# Editing a nanobody against Corynebacterium shikimate kinase

The target, shikimate kinase from Corynebacterium: MSKPRIVLVGPPGAGKTTVGRRLASTLSLQFVDTDQLIEEQYGTACGEVFSSLGEEQFRVAERAQVKKALAGSGVVSVGGGAVTTEETRELFADHTVVWLDVSDEVGFSRTSAAGTRPVLEADDPQKHYAELLASRRDWYREVSTYHVGTDGKRPSALVAEILELISRD

The starting binder, a 119-residue nanobody: QVKLEESGGGLVQAGRSLRLSCAASEHFSSLASIGWFRQAPGKERESVAVIYIEFNYISYADSVKGRFTISRDNAKKTLYLQMNSLKPEDTAVYYCAALSKENWEDASWGQGTQVTVSS

A model of the two together, with the target as the first chain:
């Protein structure tokens, strides 16, 4: 039974796409992104799929794509919200799972196009991001084999660290 | 790098409406976020409305909430800002800005479009 060489989990802004593509290239493996698989299935962006299906049905579709990706090969990036579903977390058993961790401040800055950060009292996207990360962090920890902090590290350093971690039998 | 081109600015009377457009060179699925920012003379640039694509969240500045609406057309790779009930204090250069999922260090910015609201 084939399985991915590496599975990446972590919140938005942790570097899963950048690091995952570079890992796949370095290892001469394909890169698979479960959010992209959902987009291909529905013909539109993940956020619009989420809005049209609602969260419950999105998580069902997401679990199906995660299961499919984990039955394949390569380097797999798993959508940041996938860990919220217990049945999806169970799929990670016996996989090499790298948790790309990030502080809420750094993770938010990596998702924000804003050059400025005025506090918006009625609408606080940084607080929303921090709440998302806090609600999911224990689940990222639960499913992971390795924990890699990403604050202050360039993508090339992260790739090197991960390759070192997984290079043993 | 994503290229961004704004349009739709101009001179408008207070109480009237304008719609700004921002054409992107890449599909929105490659972006972490995209939004509208503005800078009035002598003031710092501020966010107006932002779509955080990666965590499915839309934010608005308090000063525009209920009057402005951000939206997008994924097929046309175009972001919109519908500005209703315009006030003289909305006078500014409006910028579109986006952050790529793969290039988290630098946002891409449009050149800006002037919106002037006369009393």

The site spans the target's glycine-rich loop at P12–G15, the helix beside it carrying T18, a stretch from F108 to A122, and a helix bearing P125, H128 and Y129. The binder approaches with its three variable loops, CDR1, CDR2 and CDR3, and some framework residues. Numbering runs sequentially along each chain and follows no antibody scheme.

Every structure, gain, loss and tie here is computed rather than measured. Each step edits the parent sequence, meaning the best design so far, and is compared with it.

## CDR2 and CDR3 along the target's helices

Introduce Y57A and what you get is a large decline in predicted binding. In the parent sequence, this CDR2 tyrosine hydrogen-bonds to the target's D123 and rests against P125 and H128. Alanine has neither the ring nor the hydroxyl, which may explain why no reliable bound structure emerges.

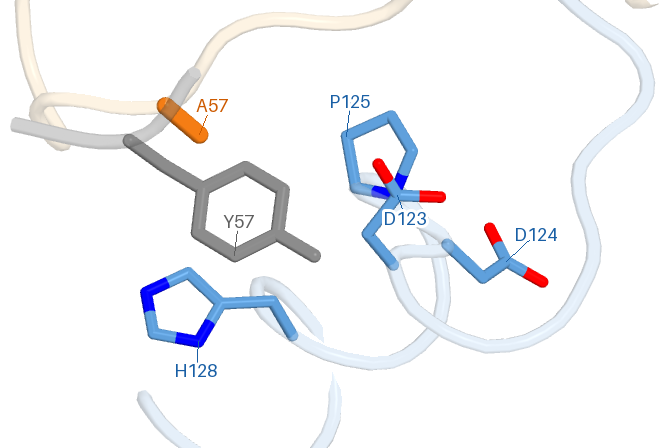
Y57A near the target's D123, P125 and H128, with the old side chain gray, the new one orange and target residues blue. Throughout, dashed lines are the polar contacts of just the one model drawn; only those that persist from model to model count as bonds in the text.

For Y57L/L99D, the predicted outcome is a large loss of affinity. The binder's L99, in CDR3, normally lies against the target's T111, S112 and A113, where a charged aspartate could be costly to shield from water. But the ring at binder position 57 goes too, and the variant's placement is too uncertain to separate the effects.

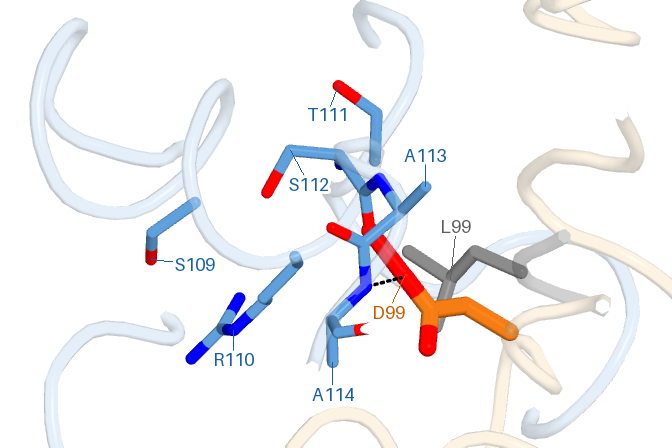
L99D beside the target's S109 to A114.

Once Y57R/E102R is introduced, the binder becomes much weaker in the prediction. E102, in CDR3, touches the target's T17, hydrogen-bonds to T18 through its backbone and forms a salt bridge with R21. Arginine could turn that attraction into repulsion, although losing the binder's Y57 may be enough by itself. The model finds no dependable way to dock this variant.

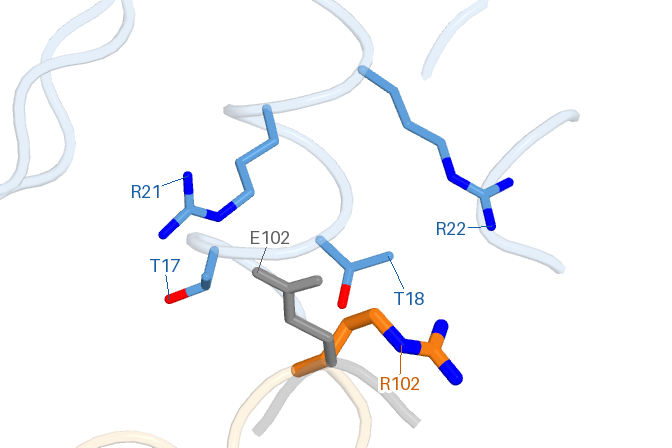
E102R near the target's T17, T18, R21 and R22, with the variant laid onto the earlier design's pose.

With E54D, predicted affinity roughly matches the parent sequence. The shorter acid in CDR2 still touches the target's P12, so the extra length of glutamate seems unnecessary. Elsewhere, the binder's K101 gains a backbone hydrogen bond to the target's T18, while its E102 slips off T17. The edit is not kept.

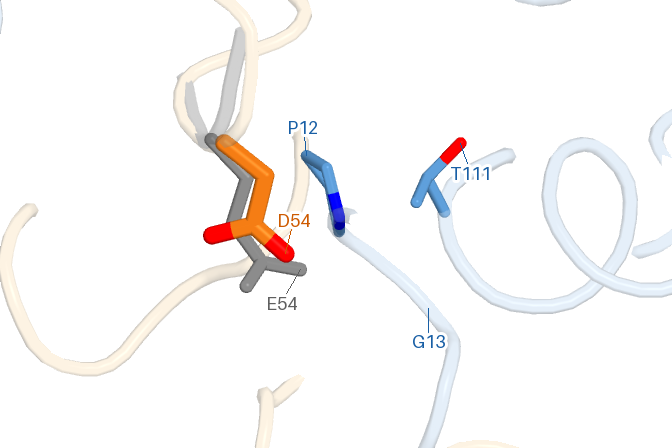
E54D beside the target's P12, G13 and T111.

Introduce Y57G/E102Y and modelled binding declines. The binder's G57 has no lasting contact, and its Y102 lies against the target's T17 and R21 without the old salt bridge or backbone bond. The binder's K101 picks up T17 and T18, but its D62 comes near a like charge, the target's E121. The contacts don't explain why this pair suffers less than Y57A alone.

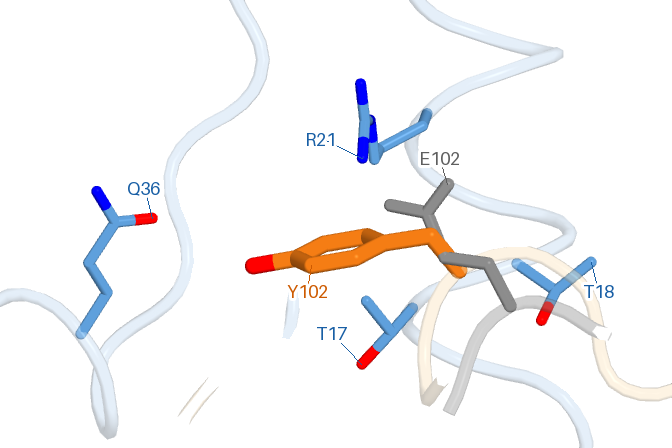
E102Y among the target's T17, T18, R21 and Q36.

## Around the target's F108, T111 and S112

For Y52I/L99D, the prediction is a steep loss of affinity. The binder's Y52, in CDR2, spreads its ring across the target's F108, S112 and P125. Branched isoleucine probably covers that surface poorly, and aspartate again replaces the greasy L99 in CDR3. With no trustworthy complex to inspect, either could be responsible.

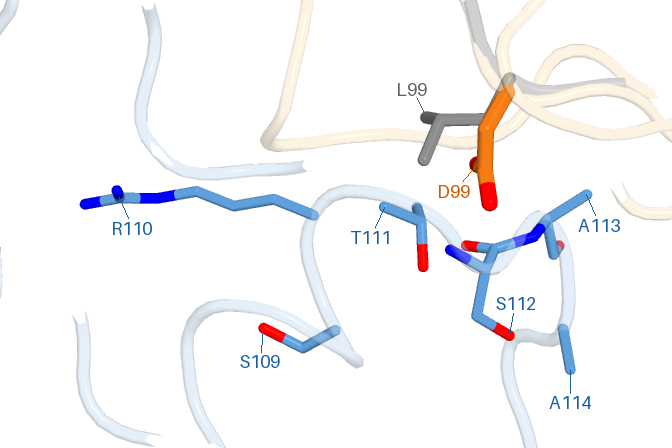
L99D near the target's S109 to A114, with the variant laid onto the earlier design's pose.

Once Y52F/E54K is introduced, the binder is expected to be far weaker. Phenylalanine keeps the ring that faces the target's F108 and drops only the hydroxyl, while lysine reverses the charge beside the target's P12. The binding mode becomes uncertain, so we can't tell which change matters.

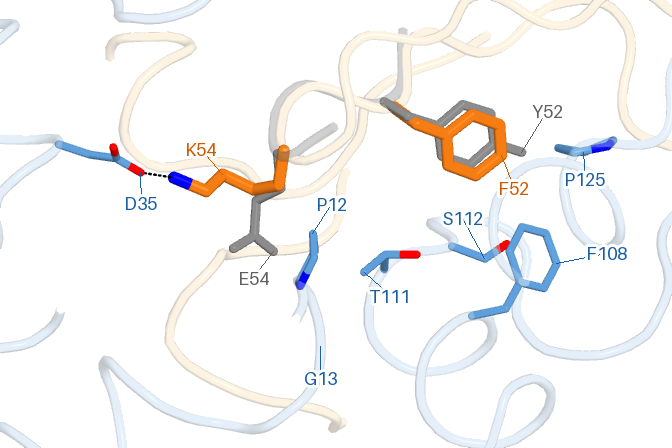
Y52F/E54K near the target's P12, D35, F108, S112 and P125.

With A32Y/L99E, computed affinity falls far below the parent sequence. The binder's A32, in CDR1, and its L99 both sit against the target's T111. A bulky ring and a new charge may crowd this spot and bury an acid, though no convincing complex is available to confirm it.

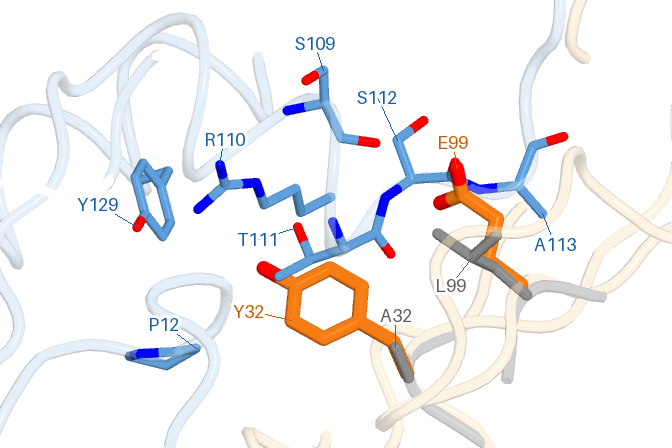
A32Y/L99E around the target's R110 to A113, with the variant laid onto the earlier design's pose.

## The target's P125 patch and glycine-rich loop

Introduce Y52H/Y57G and predicted binding drops sharply. Both CDR2 tyrosines normally lean on the target's P125, and aromatic faces tend to suit a proline ring. A smaller, more polar histidine and a glycine presumably offer it much less, and the model cannot place the binder with confidence.

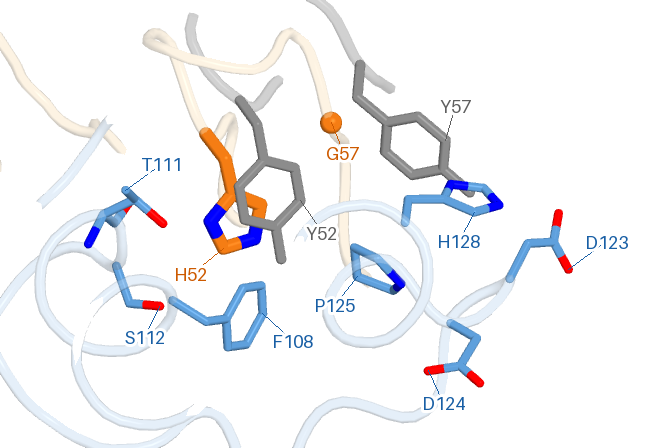
Y52H/Y57G near the target's F108, S112, P125 and H128.

For S59K/W104T, the predicted outcome is a large loss of affinity. The binder's S59, in CDR2, touches the target's P125, while W104, in CDR3, lies across G15, R110 and P155. Threonine cannot span what tryptophan does, and lysine adds length and charge where a small residue fits. No reliable structure results, leaving their shares unknown.

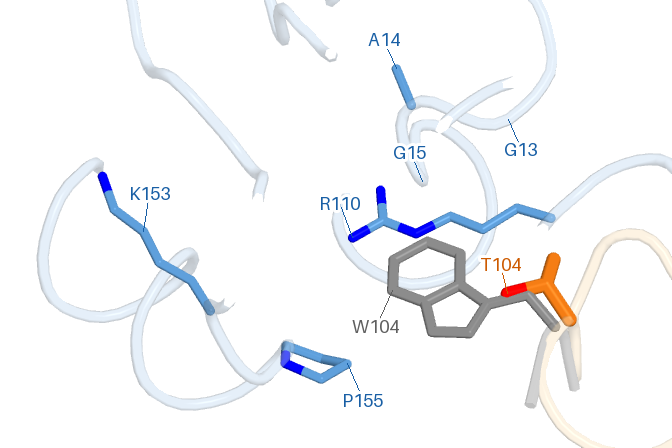
W104T near the target's G15, R110, K153 and P155.

Once Y57L/S59E is introduced, the modelled binder becomes much weaker, again without a settled position on the target. Both edits alter side chains touching the target's P125. Leucine stays hydrophobic but lacks tyrosine's flat face and hydroxyl, and glutamate may be unwelcome near the target's acidic D123 and D124.

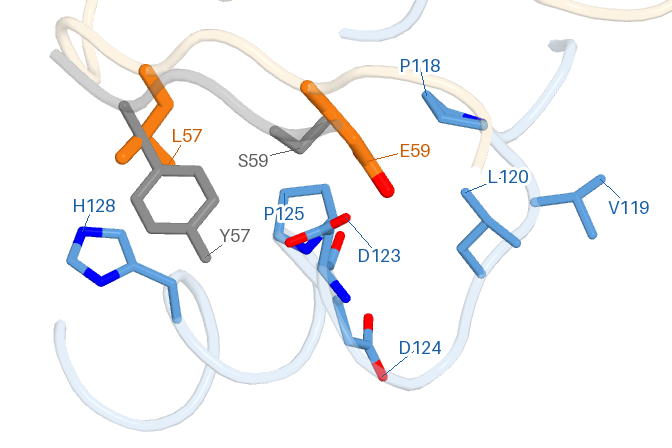
Y57L/S59E near the target's D123, D124, P125 and H128.

## CDR1 beside the target's E39 and T111

With S29L/A32E, predicted affinity is lower than for the parent sequence. The binder's S29 only grazes the target's E39, whereas leucine reaches both Q36 and E39. The binder's E32 keeps the T111 contact, which its Y52 now shares.

Farther off, the binder's E54 gains a salt bridge to the target's K16 but also approaches the like-charged D35, and the binder's E102 loses T17 and T18. Those costs may outweigh the added packing. The starting design remains the parent sequence.

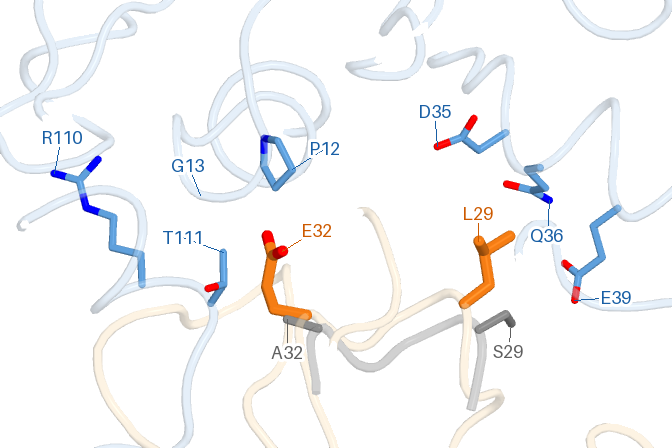
S29L/A32E near the target's Q36, E39, R110 and T111.

## Where CDR2 and CDR3 flank the target's P12 and T111

Introduce F55W/E102N and what you get is an improvement in predicted binding. In CDR2, F55 touches the target's F108, T111, H128 and Y129. Tryptophan gives up H128 but reaches P12 and L132, suggesting that this largely hydrophobic pocket has room for a bigger ring.

In CDR3, N102 hydrogen-bonds to the target's T18 and lets go of T17 and the R21 salt bridge. Its neighbor N103 now touches the target's G13 and R110 and hydrogen-bonds to the G15 backbone. Neither edit is tested alone, so they share the credit, and both enter the parent sequence.

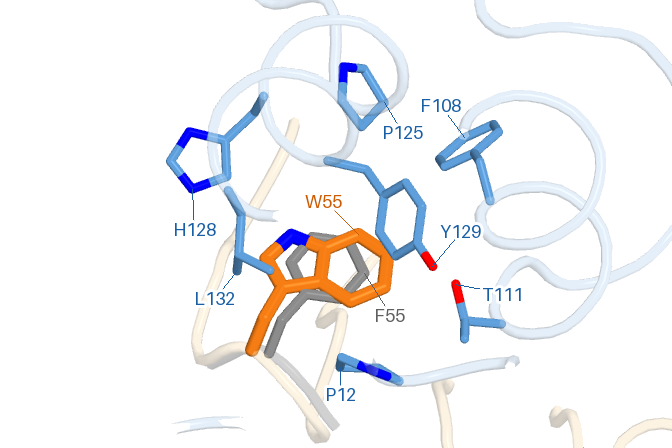
F55W among the target's P12, F108, T111, H128, Y129 and L132.

For L99I, the predicted outcome is a gain of affinity. In the current parent sequence, this CDR3 leucine touches the target's R110 through A113. Isoleucine keeps all but R110, and the binder's S33 loses its hydrogen bond to the A113 backbone. The contacts don't explain the gain, though branching closer to the backbone may fit better. The edit is carried forward.

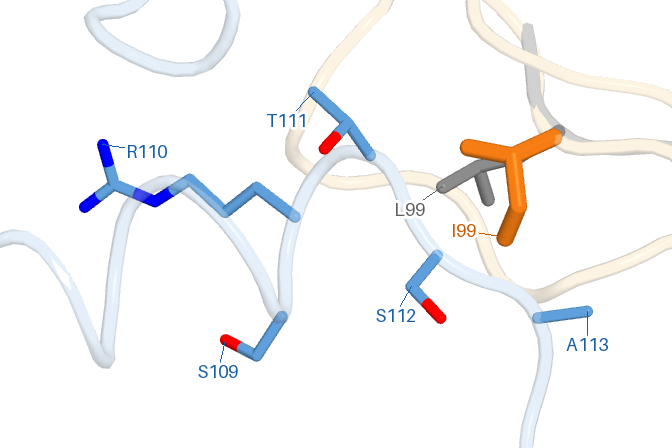
L99I beside the target's S109 to A113.

Once I53L is introduced, the binder is predicted to be neither tighter nor weaker. This CDR2 position makes no sustained contact with the target as either residue, which is consistent with the tie. The parent sequence keeps isoleucine.

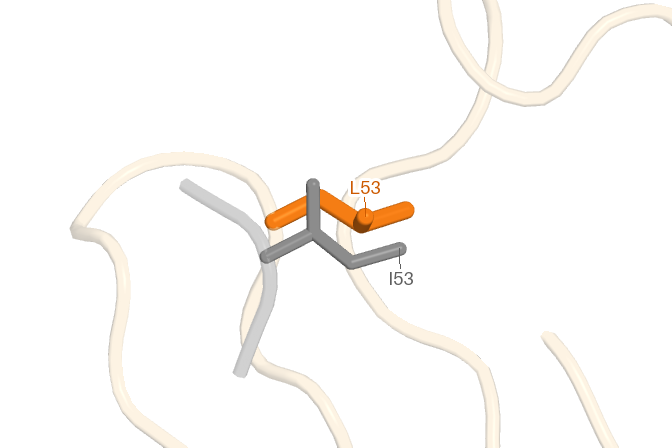
I53L, with no target residue close enough to be drawn.

With Y57H/W104I, computed affinity lands far below the parent sequence. Histidine keeps the target contacts that the binder's Y57 now makes, P125 and H128. The visible damage is in CDR3, where W104 has been touching the target's G15, T18, V19, R110, P155 and L158 and hydrogen-bonding to the K153 backbone. Isoleucine retains only R110.

The binder's N102 also trades its bond to the target's T18 for one to R21, N103 loses G13 and G15, and K101 picks up T17 and T18. Losing tryptophan looks like the main cost, but histidine may contribute.

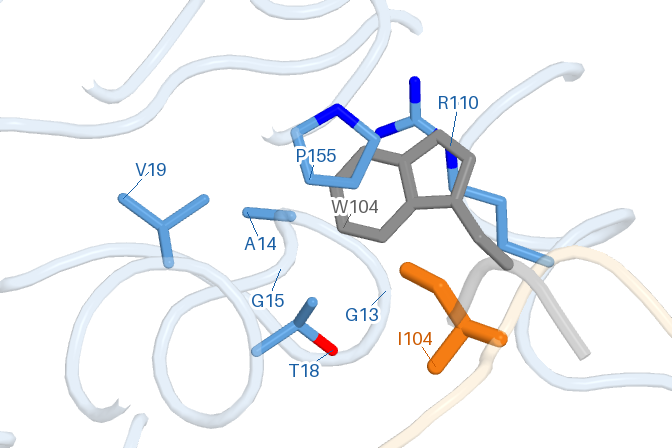
W104I near the target's G15, T18, V19, R110 and P155.

Introduce E54S/S100R and predicted binding improves. The binder's S54 still touches the target's P12, and position 100 in CDR3 has no persistent contact before or after. The binder's S33 regains its bond to the target's A113 backbone, and its N102 backbone bonds to T18. Removing an acid near the target's D35 might help, but the contacts don't say which edit matters. Both are kept.

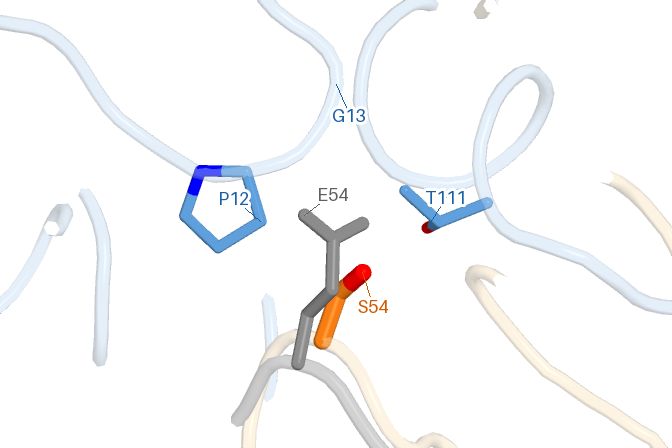
E54S beside the target's P12, G13 and T111.

## The whole interface

The best design carries E54S/F55W/L99I/S100R/E102N. It is predicted to bind far better than the start, and its modelled interface is confident.

Its sequence: QVKLEESGGGLVQAGRSLRLSCAASEHFSSLASIGWFRQAPGKERESVAVIYISWNYISYADSVKGRFTISRDNAKKTLYLQMNSLKPEDTAVYYCAAIRKNNWEDASWGQGTQVTVSS

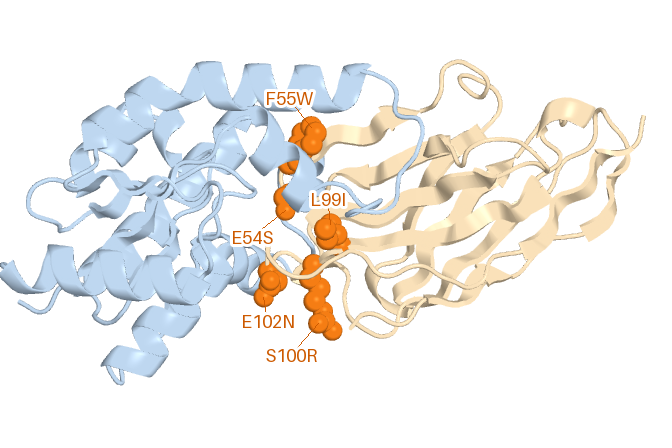
The final complex, with the target pale blue, the binder pale orange and side chains that differ from the start as orange spheres.

The predictions favor large aromatics on both sides of the site. In CDR2, Y52 and Y57 cover the target's P125, and W55 sits among P12, F108, Y129 and L132. In CDR3, W104 bridges the target's G15, V19 and P155. Every variant replacing the binder's Y52, Y57 or W104 fares worse, although only Y57 is tested alone.

Between these rings, the predictions favor a compact hydrophobic side chain at binder position 99, with isoleucine ahead of leucine against the target's T111 to A113. Small residues at binder positions 32, 54 and 59 are compatible with the fit.

Neutral polar groups supply much of the rest. The binder's S33 bonds to the target's T111 and A113 backbone, N102 to T18 and N103 to G15, so the R21 salt bridge appears dispensable. In the final model, the binder's D106 also holds the target's T116, while framework residues F37, R45, S47 and W109 meet the A113–E121 loop.

The predictions argue against shrinking the key rings and, less firmly because these edits come in pairs, against acids at binder position 99, bulk or charge at 32 and 59, and lysine at 54.